User: The target is NTF2-related export protein from the melanogaster group.

Target sequence: MNSELKRKVESCAHTAEDFARLYYASIDNRRQQVGRLYLENATLSWNGNGACGREVIERHFLDLPPSRHYNTTLDAQPIFDPAVGSMITYIILAGGNVQFGDDRRRNFQQTFIVTAVNDKWKIASDCYRLQD

Starting minibinder: MVRFYFSKELIEALYETFDEDQIEFYVEDGYVYLYAKNMSEADFLDRIFDLFQALSERRLRRARR

Co-folded model of the target and the binder:
Amino acid sequence: MNSELKRKVESCAHTAEDFARLYYASIDNRRQQVGRLYLENATLSWNGNGACGREVIERHFLDLPPSRHYNTTLDAQPIFDPAVGSMITYIILAGGNVQFGDDRRRNFQQTFIVTAVNDKWKIASDCYRLQD
Amino acid sequence: MVRFYFSKELIEALYETFDEDQIEFYVEDGYVYLYAKNMSEADFLDRIFDLFQALSERRLRRARR
């Protein structure tokens, strides 16, 4: 009987969809606010280039051209690793297309590790890759 | 316009986050679709951020039970 696990997976999926909608709306339309979603010690890998800390991550995004994301794929699962302790942690895999500035549309993939801190979802780890 | 999965927690968070005259919403196929009514798009996104957090608090509190 996996009823509890099934409920946790379904709750994860719903949270991930709501999170992704907020995230891409924020990065595209209220970019200066997106840093609020990151833990102070969060990490970012942007096309293989690392950034550590909320302030560095915020500056990175603010230096990027304006963007429009079209999120077309989304998968998420809870992480049950004892290393995360009692914190609820999800892995979220998002993908789709993005246009930076007036450039051509490109495929993107983005992986988030999000964790609940004081009943709020925060990004601990962010990996963004432009493809094609 | 923004959409979220329909839930009791979402409806409760909506009433906590918005005054009646600030938004319109409708429910279709398991989703709640939200529209700004008497507020700028920038202010709407800031309030949507608050909505997500309020919803998350409710969902996380429920999961602990």
């Amino acid at each position: 009987m996996n009823s509890e696990l099934k409920r946790k997976v379904e709750s994860c999926a719903h949270t991930a969809e709501d999170f992704a909608r907020l995230y891409y709306a924020s990065i595209d339309n209220r970019r200066q606010q997106v840093g609020r979603l990151y833990l102070e010690n969060a990490t970012l890998s942007w096309n293989g280039n690392g950034a550590c800390g909320r302030e560095v991550i915020e500056r990175h995004f603010l230096d990027l051209p304006p963007s429009r994301h079209y999120n077309t794929t989304l998968d998420a699962q809870p992480i049950f690793d004892p290393a995360v302790g009692s914190m609820i942690t999800y892995i979220i895999l998002a993908g789709g297309n993005v246009q930076f500035g007036d450039d051509r549309r490109r495929n993107f993939q983005q992986t988030f590790i999000v964790t609940a801190v004081n009943d709020k979802w925060k990004i601990a780890s962010d990996c963004y890759r432009l493809q094609d | 316009m923004v959409r979220f999965y329909f839930s009791k927690e979402l409806i409760e968070a909506l009433y906590e986050t918005f005054d009646e005259d600030q938004i319109e919403f409708y429910v279709e196929d398991g989703y709640v679709y939200l529209y700004a009514k008497n507020m700028s798009e920038a202010d709407f996104l800031d309030r949507i951020f608050d909505l997500f957090q309020a919803l998350s608090e409710r969902r996380l509190r429920r999961a602990r039970r």

Advisor: All structures and binding outcomes here are computed predictions, not measurements.

User: How does I48G, in the binder's second helix, affect the bound state?

Advisor: Its predicted stability is about the same. Isoleucine only grazes target L22, as does glycine, so the side chain seems to contribute little. A few contacts appear elsewhere, but the starting design remains the parent, the best so far.

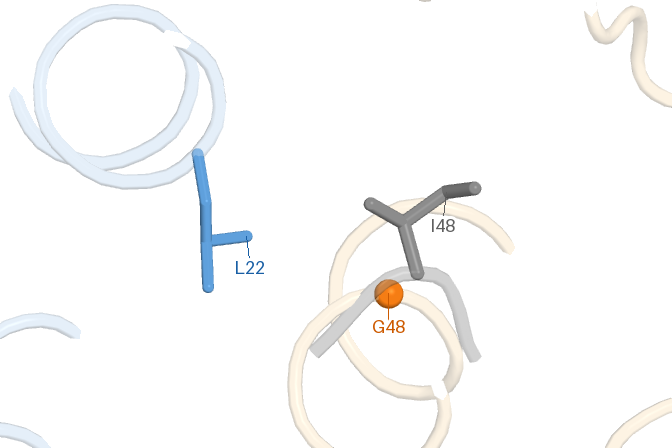
I48G near target L22, with the old side chain in gray, the new residue in orange and target residues in blue. Throughout, dashed lines are the polar contacts of just the one model drawn; the text goes by what most predictions agree on, which may be fewer bonds.

User: Should I48V be carried forward?

Advisor: It is optional, as predicted binding hardly changes. Valine also just brushes target L22, again suggesting that size matters little here. The parent keeps I48.

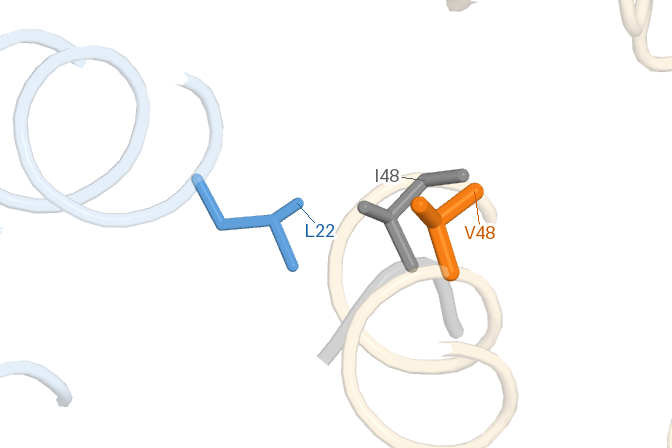
I48V beside target L22.

User: Does D46Y, in the same helix, strengthen or weaken the complex?

Advisor: It is predicted to weaken it, so D46 stays. The aspartate rests against target R30 and forms a salt bridge that neutral tyrosine cannot make. Losing that is a plausible cause, though the variant cannot be placed reliably on the target.

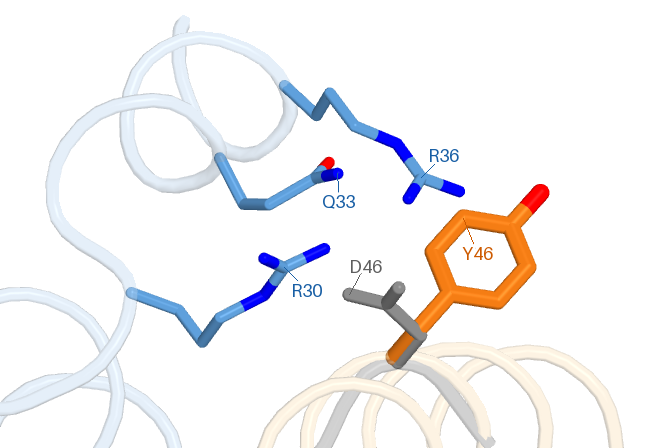
D46Y laid onto the parent's pose, with target R30, Q33 and R36.

User: What does S56F, further along that helix, do to the bound state?

Advisor: The modelled state is destabilised, and the edit is dropped. Serine lightly touches target D119 and W121, while the variant has no dependable pose. There may be too little room for a ring.

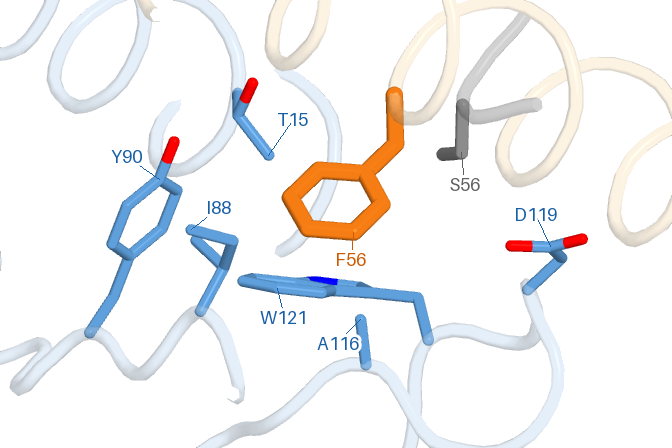
S56F among target T15, I88, Y90, A116, D119 and W121.

User: Should R59N go into the next round?

Advisor: Yes, predicted binding improves greatly, making this the new parent. Binder R59, on the second helix, forms a salt bridge with target D18, whereas asparagine makes no lasting contact. Elsewhere, binder R3 gains a backbone hydrogen bond to target R21, binder F49 meets target Q33, and binder R61 pairs with target D119. Giving up one salt bridge may let the wider interface settle better.

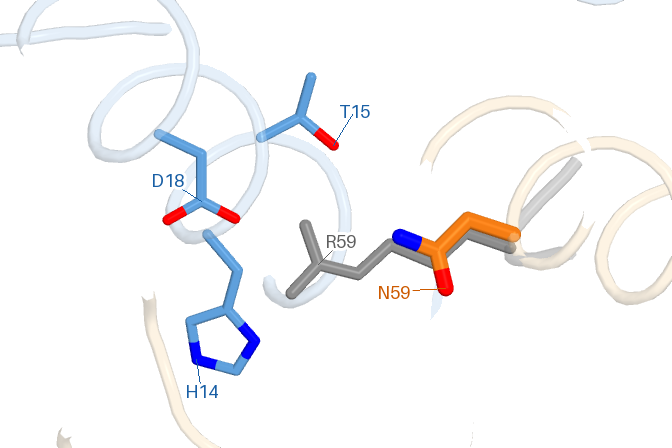
R59N with target H14, T15 and D18.

User: Is the complex stronger or weaker with F52W?

Advisor: Much weaker in the prediction, so F52 stays. From the second helix, it nestles against target D18, F19, L22 and W121. Tryptophan keeps these, reaches target T15 and hydrogen-bonds to target D18. But despite gains elsewhere, binder F49 loses target Q33 and R36, and binder Y31 loses target E17. The larger ring may fit at the expense of other contacts.

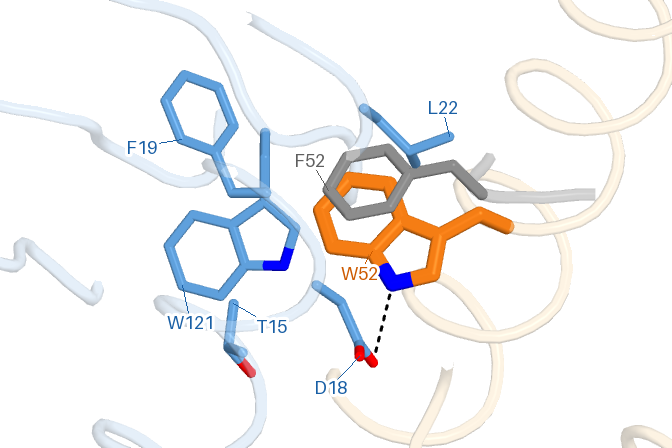
F52W with target T15, D18, F19, L22 and W121.

User: How do S56N and R62Q together affect the bound state?

Advisor: They are predicted to destabilise it severely, and neither is kept. In the parent's second helix, S56 skims target D119 and W121, and binder R62 has no steady partner. The variant's placement is uncertain, and the two effects cannot be separated.

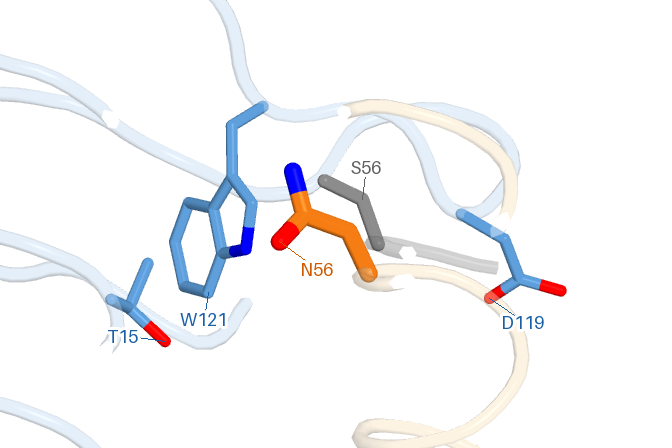
S56N with target T15, D119 and W121.

User: Are A42T and S56E, both on that helix, worth taking forward?

Advisor: No, the pair is expected to undermine binding badly. Binder A42 rests on target R30, while threonine only brushes target N29 and R30. Glutamate reaches further than serine, hydrogen-bonding to target T15 and W121. However, the pose shifts: binder R3 loses its backbone bond to target R21, and binder F49 loses target L22 and Q33. That disruption may outweigh the new bonds, though neither edit can be blamed alone.

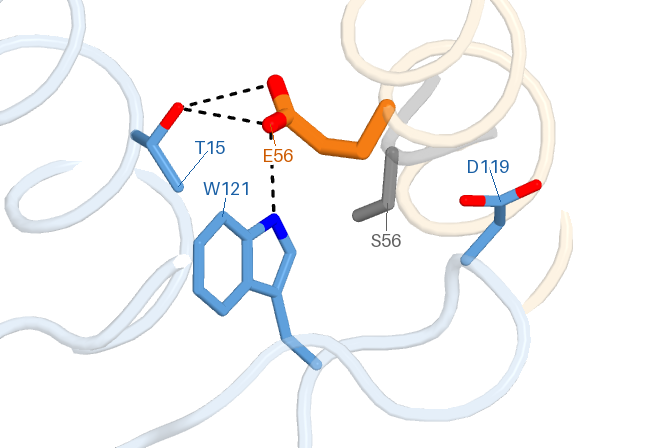
S56E with target T15, D119 and W121.

User: Does R3K, in the first strand, strengthen or weaken the complex?

Advisor: It sharply weakens the modelled complex, so R3 stays. Arginine lies against target R21 and makes a backbone hydrogen bond to it despite their like charges. Lysine keeps the charge but gives no reliable pose, suggesting that arginine's shape or bonding pattern matters.

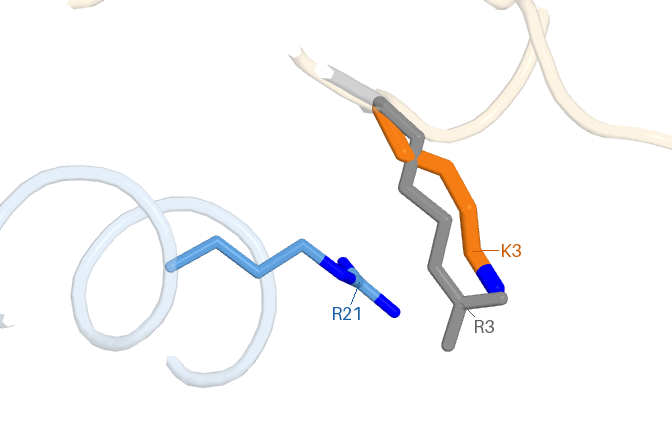
R3K beside target R21.

User: What is the impact of D46I with F49L on the bound state?

Advisor: A large predicted destabilisation, so both are dropped. In the parent's second helix, D46 pairs with target R30, and binder F49 lies across target L22, Q33, R36 and L37. The edits remove a charge and a ring, but without a trustworthy pose this round cannot show which matters.

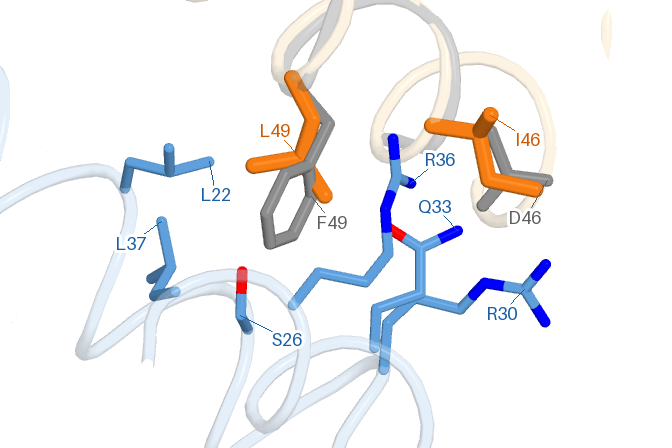
D46I and F49L laid onto the parent's pose, with target L22, S26, R30, Q33, R36 and L37.

User: Should L45M be adopted?

Advisor: No, computed binding is far worse. Binder L45, early in the second helix, sits against target N29 and R30, and the variant finds no convincing pose. Branched leucine may fit there better than longer, more flexible methionine.

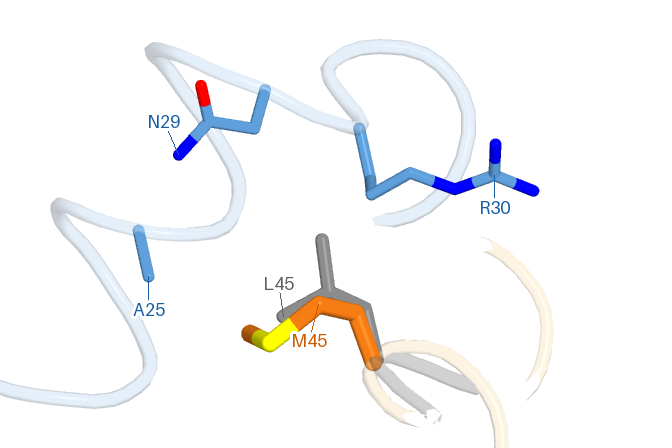
L45M with target A25, N29 and R30.

User: Does L60W, late in that helix, tighten or loosen the complex?

Advisor: It is predicted to loosen it greatly, and the parent stands. Leucine fits against target A116, D119 and W121. Tryptophan may be too bulky for that space, though its pose is too uncertain to tell.

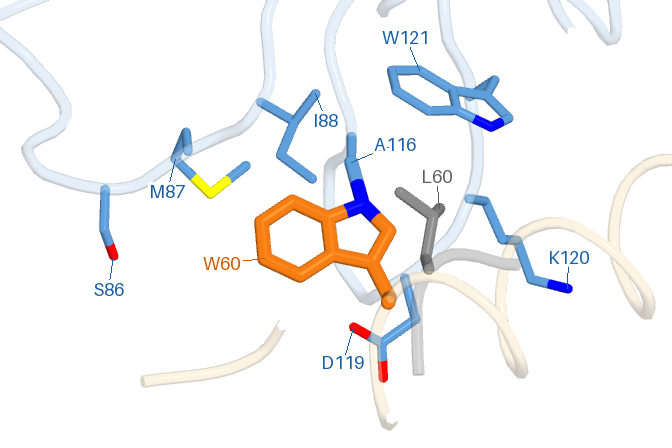
L60W with target residues including I88, A116, D119 and W121.

User: How would you characterise the effect of L60I?

Advisor: The predicted bound state is stabilised, and this becomes the parent. Isoleucine keeps leucine's contacts with target A116, D119 and W121 and adds target K120. The two are the same size, so branching nearer the backbone probably suits this surface better.

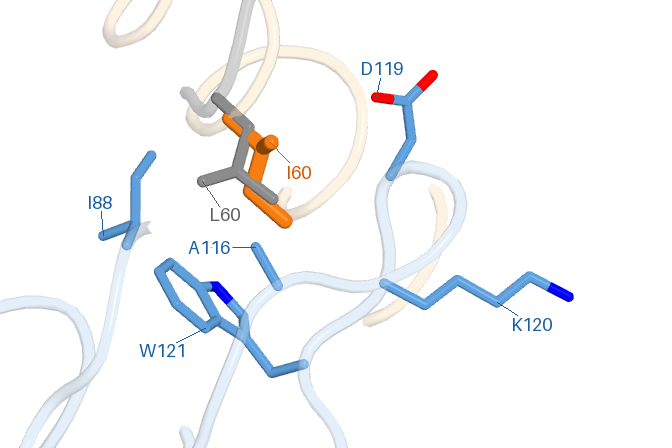
L60I with target I88, A116, D119, K120 and W121.

User: Should V2M and Q53E go into the next round?

Advisor: Yes, together they boost predicted binding, and both join the parent. In the first strand, methionine leans on target R21 as valine does. In the second helix, glutamate keeps glutamine's contact with target K120 and adds a salt bridge to target R36, while binder F49 gains target S26. An acid between two basic residues makes chemical sense, but neither edit is tested alone.

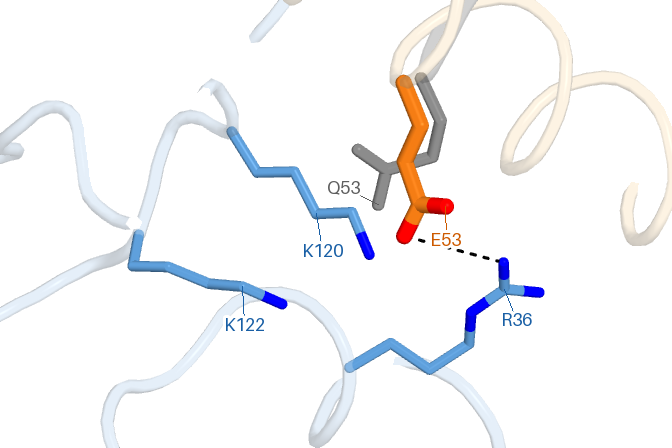
Q53E with target R36, K120 and K122.

User: Does F49L by itself strengthen or weaken the complex?

Advisor: Neither, by the prediction, so the parent keeps F49. Leucine retains target L22, R36 and L37 but loses target S26 and Q33, while binder M2 gains target L22. The ring seems dispensable. That hints at D46I as the problem in the earlier pair, although the parent has since changed.

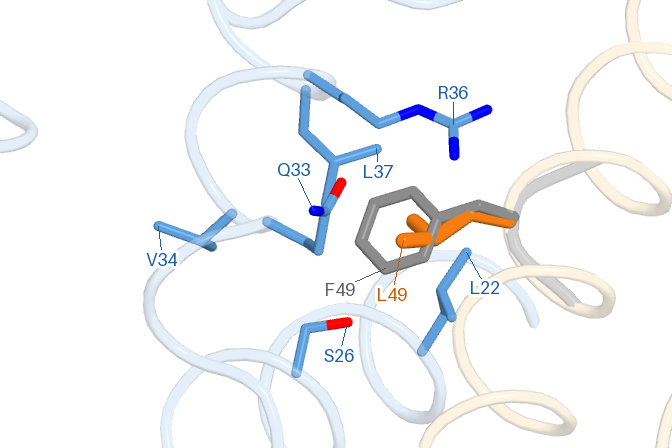
F49L with target L22, S26, Q33, V34, R36 and L37.

User: What does L55F, in the second helix, do to the bound state?

Advisor: It stabilises the modelled state and is carried forward. Both side chains only graze target D18, and binder E57 loses a backbone hydrogen bond with target D119. The contacts do not explain the gain.

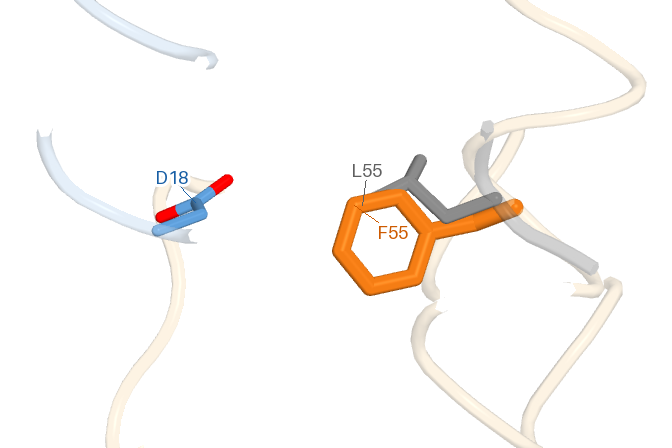
L55F beside target D18.

User: Is Y5D, in the first strand, one to keep?

Advisor: No, it lowers predicted binding. Tyrosine lies against target H14 and makes a backbone hydrogen bond to target D18, whereas aspartate only hydrogen-bonds to target H14. Nearby contacts rearrange, with binder F4 losing target D18 and binder Y31 losing its bond to target E17. A negative charge may sit poorly near those two acids.

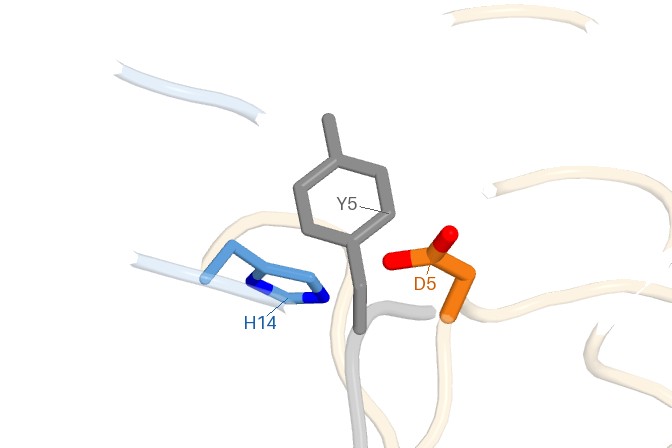
Y5D beside target H14, with the parent laid onto the new pose.

User: Does A42D make the complex stronger or weaker?

Advisor: Its predicted strength is about the same, so A42 stays. Aspartate keeps alanine's contact with target R30 and adds a salt bridge. Binder D46 already pairs with that arginine, so a second acid may offer little.

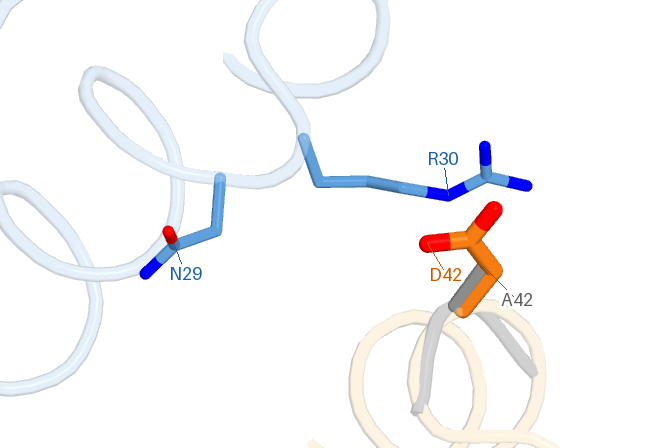
A42D with target N29 and R30.

User: How does R3M affect the bound state?

Advisor: It is strongly destabilised in the prediction, and the edit is dropped. Methionine gives up arginine's packing and backbone bond with target R21 and touches target Y70 instead. Binder Y31 loses target E17, and binder A42 loses target R30. As with lysine, the result suggests that arginine helps position the binder.

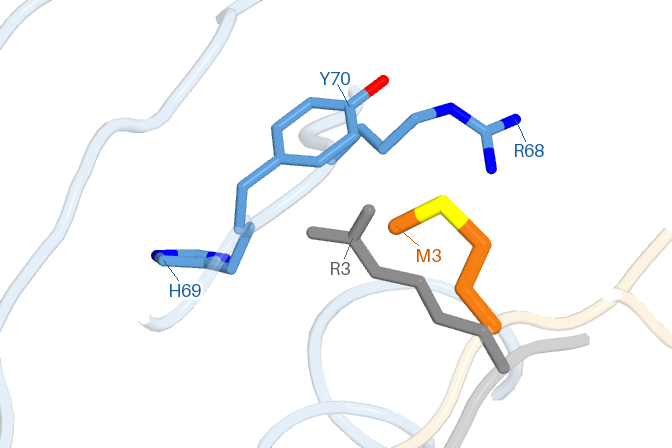
R3M with target R68, H69 and Y70, the parent laid onto the new pose.

User: Which design is best overall?

Advisor: The one carrying V2M, Q53E, L55F, R59N and L60I. It has a confidently modelled interface and is predicted to bind far better than the start.

Final sequence: MMRFYFSKELIEALYETFDEDQIEFYVEDGYVYLYAKNMSEADFLDRIFDLFEAFSERNIRRARR

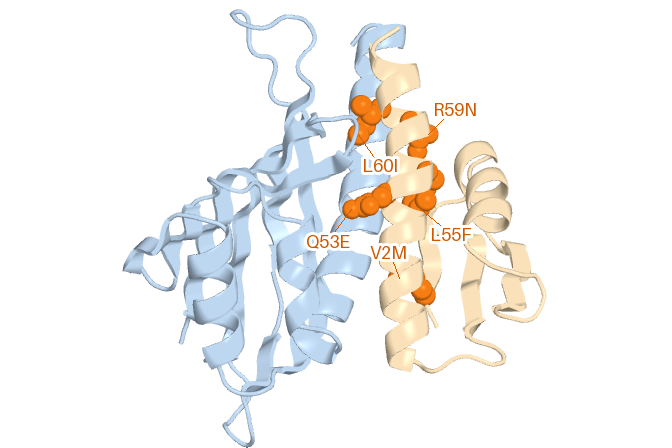
The final complex, with the target in pale blue, the binder in pale orange and side chains that differ from the start as orange spheres.

User: What does this target want from a binder?

Advisor: The predictions favor a helix with well-fitted hydrophobic side chains: F52 against target F19, L22 and W121, L45 against target N29 and R30, and I60 against target A116, K120 and W121. Binder position 49 accepts phenylalanine or leucine, and 55 prefers phenylalanine for unclear reasons.

Around these they favor complementary charges, with binder D46 facing target R30, binder D50 and E53 facing target R36, and binder R61 and R64 facing target D119. On the strands, they favor keeping binder R3 on target R21, binder Y5 on target H14 and D18, and binder Y31 on target E17.

In the binder, they argue against tryptophan at 52 or 60, methionine at 45, replacing R3 or D46, an acid at 5, and probably enlarging S56. An extra salt bridge or hydrogen bond does not ensure better predicted binding, so judge each by what happens to the rest of the interface.